User: What is the target?

Advisor: It is an NlpC/P60 family protein from Selenomonadales, possibly a single domain of the full protein.

User: Here is the target sequence: MPAISDLVGKPFLDDAMGPDSYCCWGLAVEVFRRFGVCLPDYRAACASVASGIAEKGGEWVRCGGEMPVPALMLFTTAGICDHVGVYLGSEKFIHAHEMGGVTVVPTNHIFWKKRIEGYYRPGWLP
And the starting design, a 73-residue minibinder: MTPEEIKEFVKEFKKKYVAPEDKMLNKIFDEYGLVVVYEAKEKGINVITKEELEEDFEELVEYYKELRRKQNQ

Backbone model:
Amino acid sequence: MPAISDLVGKPFLDDAMGPDSYCCWGLAVEVFRRFGVCLPDYRAACASVASGIAEKGGEWVRCGGEMPVPALMLFTTAGICDHVGVYLGSEKFIHAHEMGGVTVVPTNHIFWKKRIEGYYRPGWLP
Amino acid sequence: MTPEEIKEFVKEFKKKYVAPEDKMLNKIFDEYGLVVVYEAKEKGINVITKEELEEDFEELVEYYKELRRKQNQ
């Protein structure tokens, strides 16, 4: 696994793509880049990216079995897909969120576990 | 719990445990309340008991207090 601990603690900022601050999508892009995967530049707010992936699916493949590392995680609030994070394996994910900035969180966290919509892998890669 | 009972619980819990000016914690508990209300509407009122919701909220308070303490160090 690439080094990502330097990302922890960086502040959240809308539309930020790093290196000093991140939105949810900006952080996901940086984490995937560290794993050697370049993600598309959607140029959209985090919620729009999340809902677009959840509704369309096309370029992203929803995982049904054993989860890859990294995997994109989508989250909902009351049925609306509005947030993303990155699965790191070992029941942990990393994300940038307004309520804490960049943090590593267990997938069974009481607040986040109920909001997981699914796990996705890039469908344009083998 | 019914949606109405969940909403009332959220209000009362926040009054006791969350400072009104603490916009982050207020937002967190409101969002969690919305998620639980949504589940009750979709899956039925037996999806969570008052005791279970109380435990969830207490765990969330502990988590975010600790998160802030680490960020302020």
Where does it sit?

Advisor: Its second and third helices cover a site built largely from target loops, including Ala78 and Gly79, Glu98 and Met99, and His109 through Trp112, with helical Lys114 and Arg115 alongside. Binder Ile28, Tyr32 and Leu60 meet the hydrophobic Phe111, while binder Lys27, Glu31 and Glu39 form salt bridges with Glu98, Arg115 and Lys114, respectively.

All structures and effects here come from structure prediction, not from measurement. Each round mutates the best design so far, called the reference, and is compared with it.

User: What does Y63W+K70L do?

Advisor: Predicted binding is much stronger, and this becomes the reference. In the binder's third helix, Tyr63 rests against target His109; tryptophan adds a hydrogen bond to it and reaches Met99 and Phe111. Neither residue at binder position 70 touches the target consistently. The larger ring may help, but the mutations come together, so neither can claim the gain.

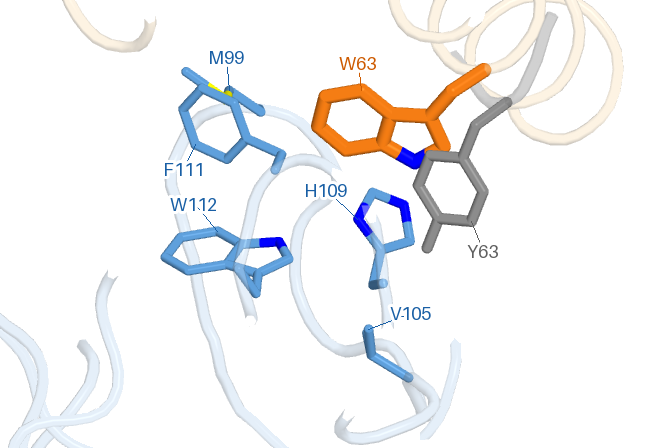
Y63W near target Met99, His109 and Phe111, with the old side chain gray, the new one orange and target residues blue. Dashes in these pictures mark polar contacts in a single prediction; the discussion ignores those that don't recur across predictions.

User: And L67R?

Advisor: It is strongly disfavored by the calculation. Binder Leu67 lies against target Met99, whereas arginine hydrogen-bonds to the backbone of Gly100. Binder Trp63 also loses Phe111. The polar contact apparently cannot repay the lost hydrophobic packing.

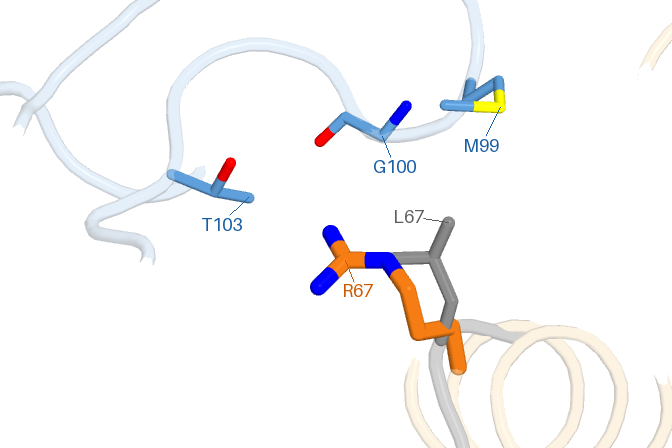
L67R beside target Met99, Gly100 and Thr103.

User: How does I28L+L60Q fare?

Advisor: It underperforms badly in silico, and the binder can no longer be placed reliably. Both original residues touch target Phe111, and Ile28 also meets Met99. Reshaping one and making the other polar probably disrupts this hydrophobic center, though their shares are unknown.

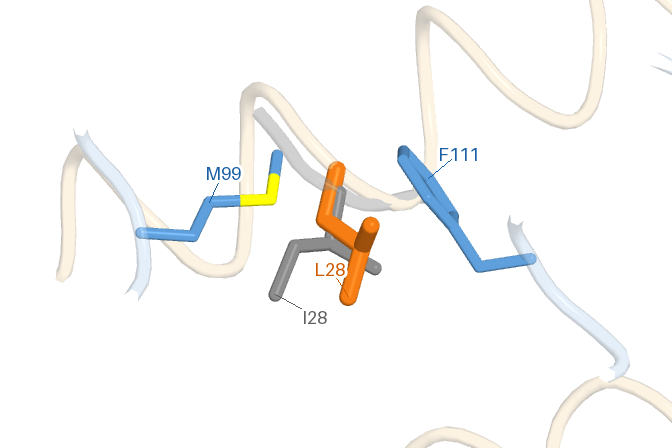
I28L laid onto the earlier pose, with target Met99 and Phe111.

User: What about K27R?

Advisor: It is predicted to be beneficial and is carried forward. Either residue, in the binder's second helix, forms a salt bridge with target Glu98. Arginine's broad guanidinium group may engage the carboxylate better. Binder Glu31 also no longer sits close to Glu98, which could ease repulsion.

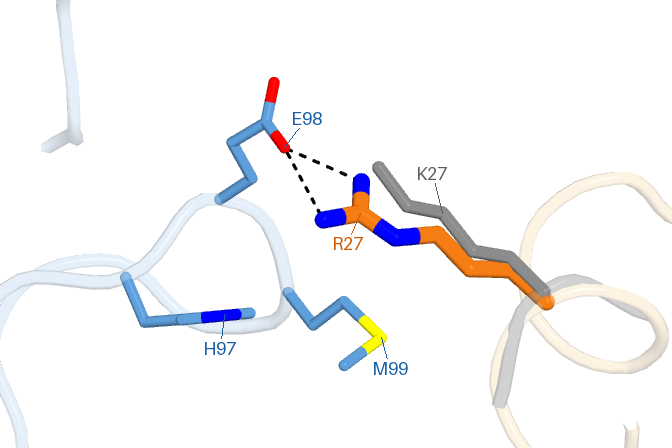
K27R with target His97, Glu98 and Met99.

User: What happens with F9Q+R68K?

Advisor: The pair is predicted to diminish binding sharply, leaving the pose uncertain. Neither binder position has a lasting target contact, so the interface offers no explanation. Phe9, in the first helix, might support the binder's own fold.

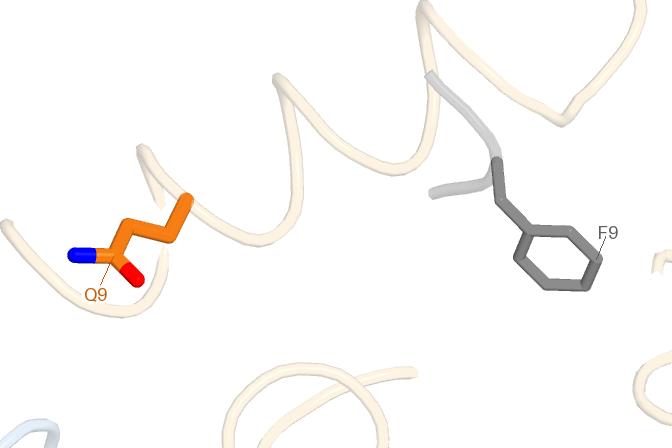
F9Q laid onto the earlier pose, with no target residue close enough to draw.

User: And Y32I+Y38N?

Advisor: Predicted binding is far weaker, with no dependable placement. In the reference, binder Tyr32 spans target Ile110, Phe111 and Lys114, while Tyr38 covers Ala78 and Gly79. Both replacements remove a broad aromatic surface, and this round cannot tell which loss matters.

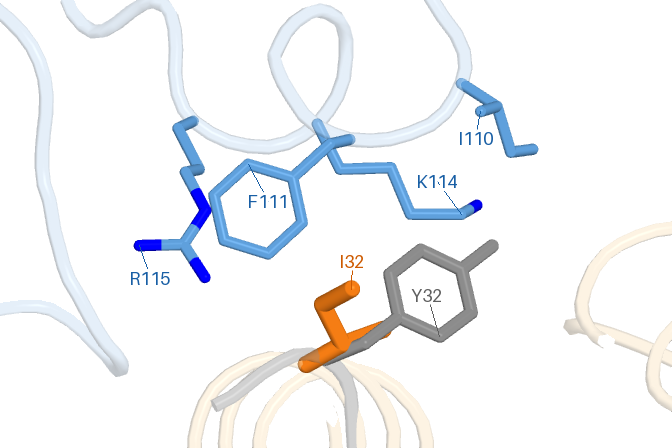
Y32I laid onto the earlier pose, near target Ile110, Phe111, Lys114 and Arg115.

User: What does V36I+R68K give?

Advisor: It is predicted to be neutral, so the reference stays. Binder Ile36 reaches target Lys114, which valine does not, but Tyr32 loses that contact, perhaps an even trade. Binder Lys68 stays clear of the target. Its apparent tolerance here makes F9Q the likelier cause of the earlier drop.

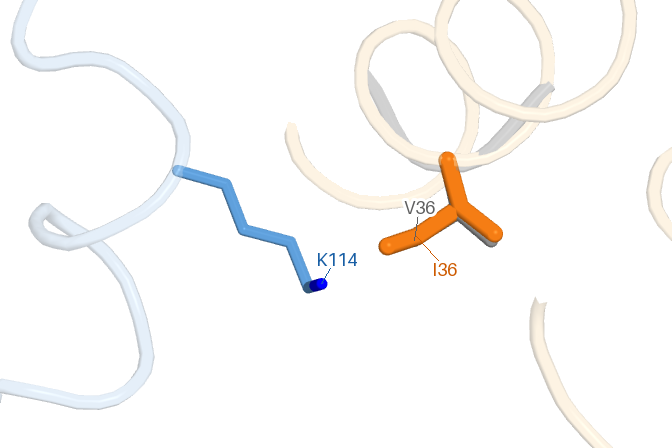
V36I beside target Lys114.

User: How about A40V?

Advisor: The calculation disfavors it heavily and finds no reliable binding position. Ala40, in the binder's second helix, has no regular contact with the target, so contacts do not explain this. A bulkier, beta-branched residue may crowd the fold or destabilize the helix.

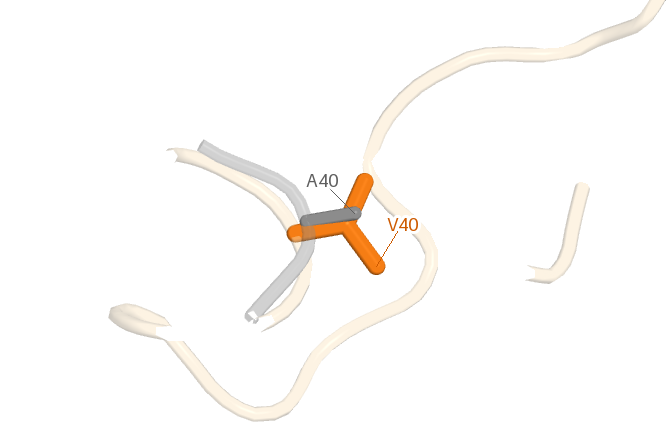
A40V laid onto the earlier pose, with no target residue within drawing range.

User: And R27Q+L60Y?

Advisor: This is predicted to be severely deleterious, and the arrangement of the complex becomes uncertain. Glutamine lacks the charge that pairs binder Arg27 with target Glu98. Tyrosine may be too bulky where binder Leu60 fits against Ile110 and Phe111. Either could be responsible.

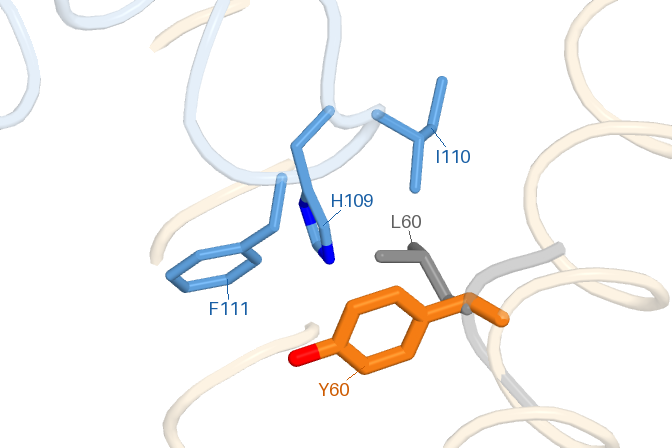
L60Y laid onto the earlier pose, near target His109, Ile110 and Phe111.

User: What is the effect of D22N+W63Y?

Advisor: The pair outperforms the reference in silico and replaces it. The restored binder Tyr63 keeps contact with target His109 and Phe111, and hydrogen-bonds to Trp112 where tryptophan bonded to His109. Binder position 22, in a loop, stays off the interface but sheds a negative charge. Credit cannot be divided, though tryptophan is evidently not required at 63.

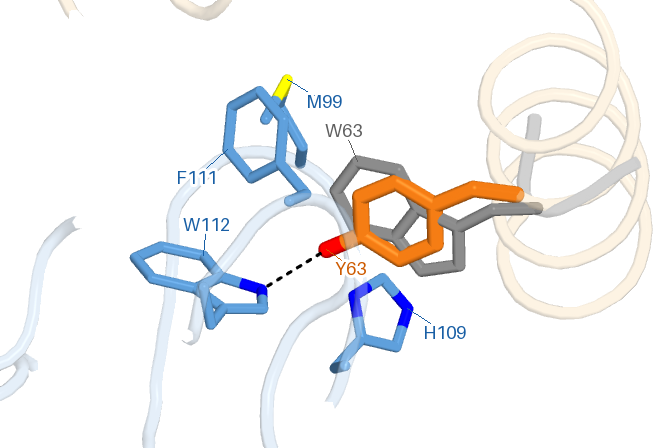
W63Y among target Met99, His109, Phe111 and Trp112.

User: What about R27K+Q71K?

Advisor: Predicted binding weakens greatly. The binder shifts, and its Lys27 keeps the salt bridge to target Glu98 but lacks the contact that Arg27 now makes with Met99. Binder Gln71 only grazes Met99, and lysine there makes no lasting contact. This fits the earlier preference for arginine, although Q71K may contribute.

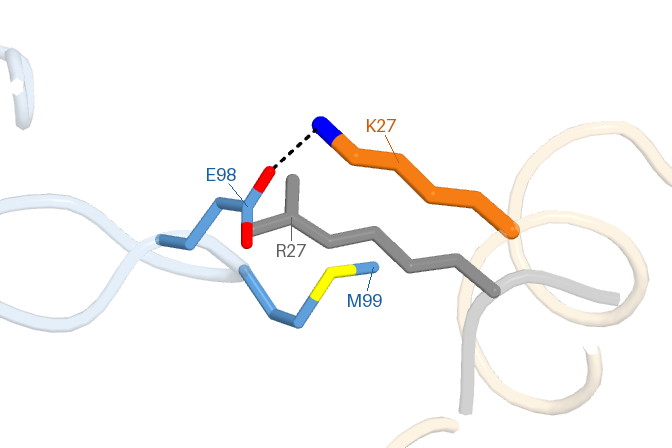
R27K with target Glu98 and Met99, the old binder laid onto the new pose.

User: And E39D?

Advisor: It underperforms by a wide margin in silico, with no trustworthy pose. Glu39, in the binder's second helix, forms a salt bridge with target Lys114. Aspartate keeps the charge but is one methylene shorter, suggesting that reach matters. Its lower helix propensity could also count.

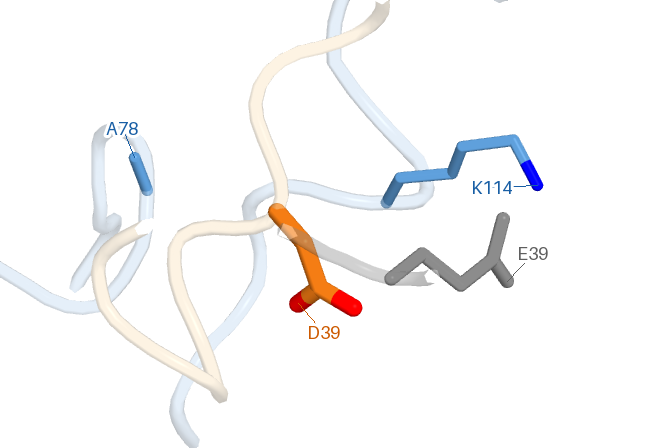
E39D laid onto the earlier pose, with target Ala78 and Lys114.

User: What does Y38N do alone?

Advisor: The calculation shows essentially no change, and the reference is kept. Binder Asn38 still touches target Ala78 while giving up Gly79, so the ring seems dispensable here. That points to Y32I as the main problem in the earlier pair, although the reference has changed since.

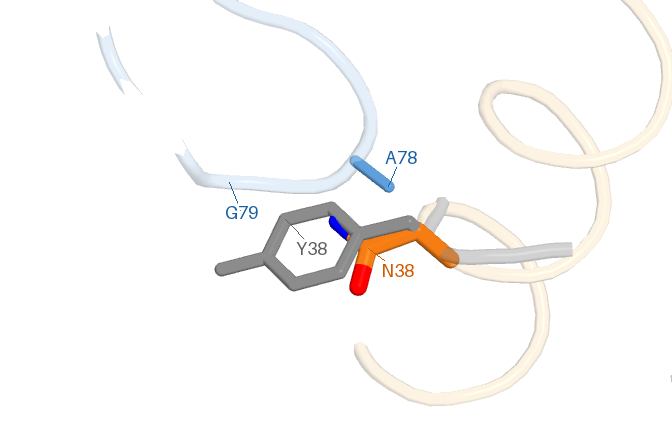
Y38N beside target Ala78 and Gly79.

User: How does Y32W+L67I do?

Advisor: It is predicted to diminish binding. Binder Trp32 keeps target Ile110 but loses Phe111, while Ile67 retains Met99 and adds Gly100. Binder Tyr63 and Gln71 also gain contacts with Met99. The lost Phe111 packing may outweigh these additions, but neither mutation is isolated.

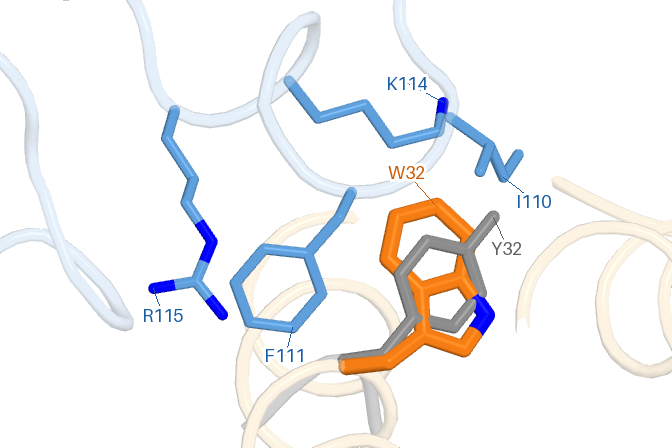
Y32W near target Ile110, Phe111, Lys114 and Arg115.

User: And L34E?

Advisor: Predicted binding is about the same, so it is not adopted. Binder Leu34 just brushes target Ala78, and glutamate is similarly marginal against Thr77 and Ala78. This peripheral position seems able to take either a hydrophobic or a charged residue.

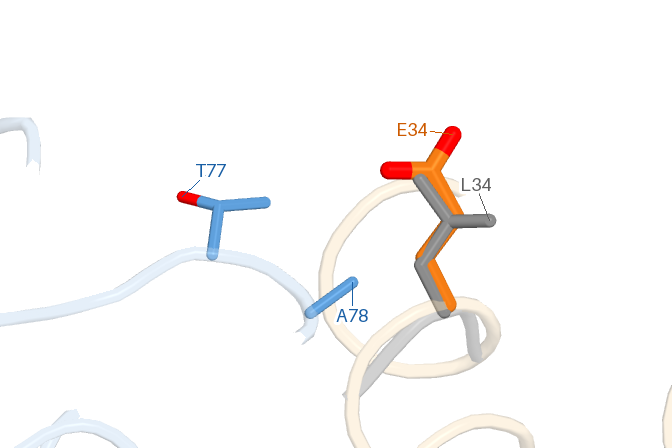
L34E with target Thr77 and Ala78.

User: What comes of A19S+R27K?

Advisor: The pair is strongly disfavored by the calculation, which cannot settle on a pose. It removes the binder arginine that engages target Glu98 and Met99. Ala19 sits in a binder loop without regular target contact. Lysine gives a defined complex in other designs, so serine may add an indirect cost.

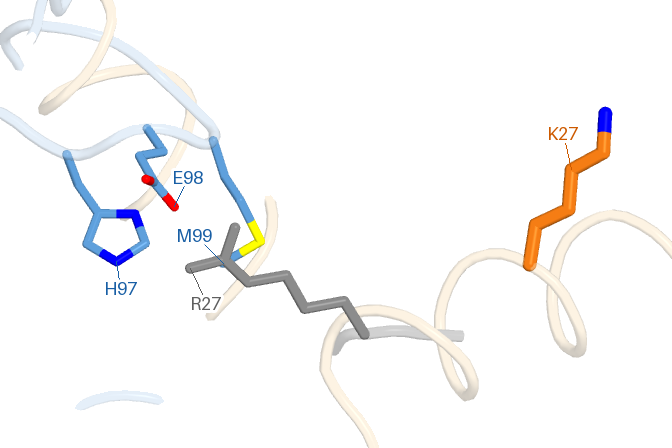
R27K laid onto the earlier pose, near target His97, Glu98 and Met99.

User: What about E39K?

Advisor: It is predicted to be highly deleterious, and the binder's placement is unresolved. The mutation puts a positive charge where binder Glu39 pairs with target Lys114, probably turning attraction into repulsion.

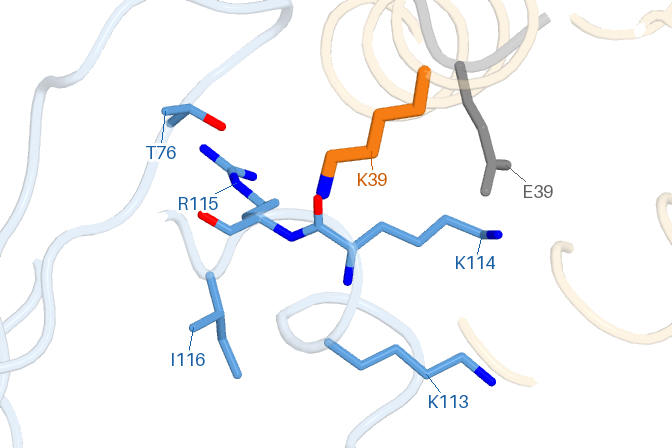
E39K laid onto the earlier pose, near target Lys113, Lys114 and Arg115.

User: And E39L+L70M?

Advisor: Predicted binding falls steeply. The binder moves, and its Leu39 meets target Ala78 and Ile80 in place of the Lys114 salt bridge. Binder Leu70 skims Gly100 and Thr103, whereas methionine has no consistent contact. Binder Asp56 picks up Lys114, but Ile28 and Glu31 lose Phe111 and Arg27 loses Met99. L70M is not isolated, yet all the replacements at 39 are consistent with a need for both glutamate's charge and its length.

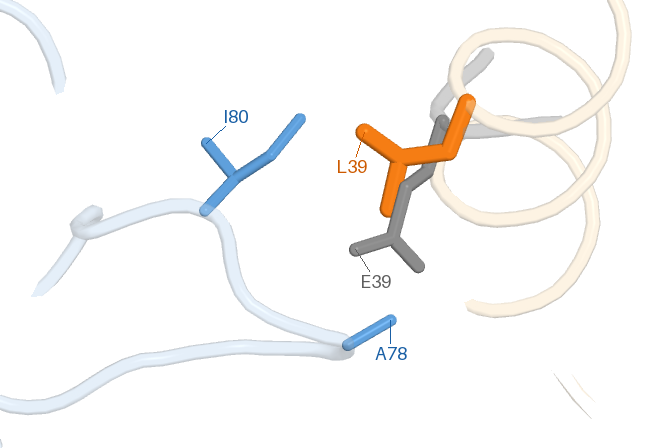
E39L with target Ala78 and Ile80, the old binder laid onto the new pose.

User: How does R27K+Y38D fare?

Advisor: It underperforms the reference in silico. Binder Lys27 again holds target Glu98 without touching Met99, and Asp38 keeps Ala78 but not Gly79. A new hydrogen bond from binder Gln71 to the Met99 backbone does not make up the difference. Since asparagine is tolerated at 38, losing arginine is the likelier cause, though aspartate's charge could matter.

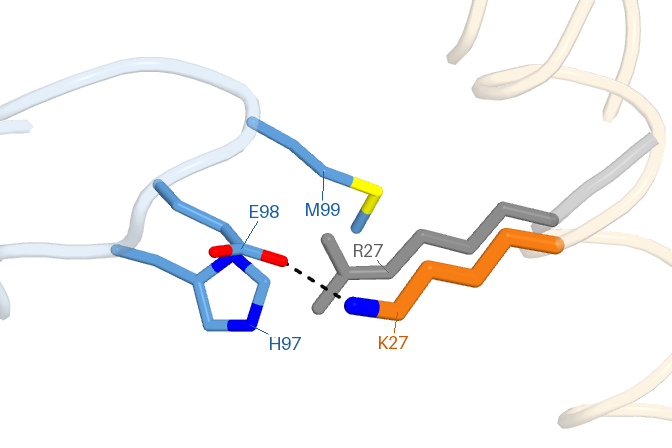
R27K beside target His97, Glu98 and Met99.

User: Which design is best overall?

Advisor: The reference established by D22N+W63Y: MTPEEIKEFVKEFKKKYVAPENKMLNRIFDEYGLVVVYEAKEKGINVITKEELEEDFEELVEYYKELRRLQNQ

It differs from the start by D22N+K27R+K70L, with position 63 back at tyrosine. Its modelled interface is confident, and its predicted binding is much stronger than the starting design's. Of the retained mutations, only K27R is assessed alone.

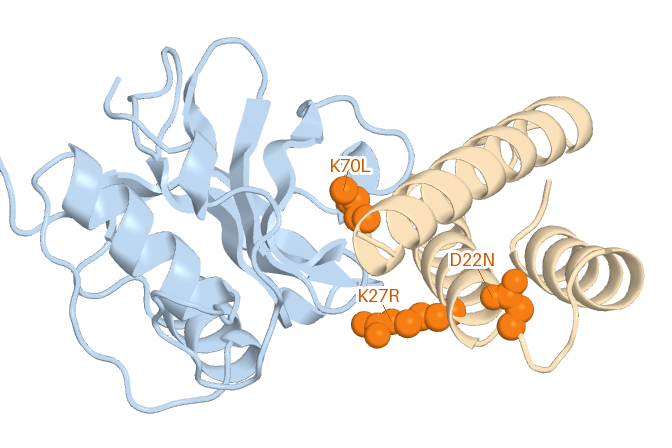
The final complex, with the target pale blue, the binder pale orange and side chains that differ from the start as orange spheres.

User: So what does this target want from a binder?

Advisor: The predictions favor a closely fitted hydrophobic center over target Met99, Ile110 and Phe111. Binder Ile28, Leu60 and Leu67 supply aliphatic packing, and Tyr32 and Tyr63 supply rings, with Tyr63 also hydrogen-bonding to Trp112. Much of this evidence comes from paired mutations, so individual preferences are tentative.

Around that center, they favor complementary charges with enough reach: binder arginine at 27 for target Glu98, and glutamate at 39 for Lys114. Binder Glu31 pairs with Arg115, Val35 lies against Lys114 and Arg115, and Asp56 and Glu59 flank Ile110, though none of these is varied. Binder positions 34 and 38 look more permissive, and 36 probably is too.

The calculations argue against shortening, neutralizing or reversing Glu39, replacing Arg27, putting arginine at 67, or disturbing the packing around target Phe111. They also favor keeping binder Ala40 and probably Phe9, which may support the fold despite having no regular contact with the target.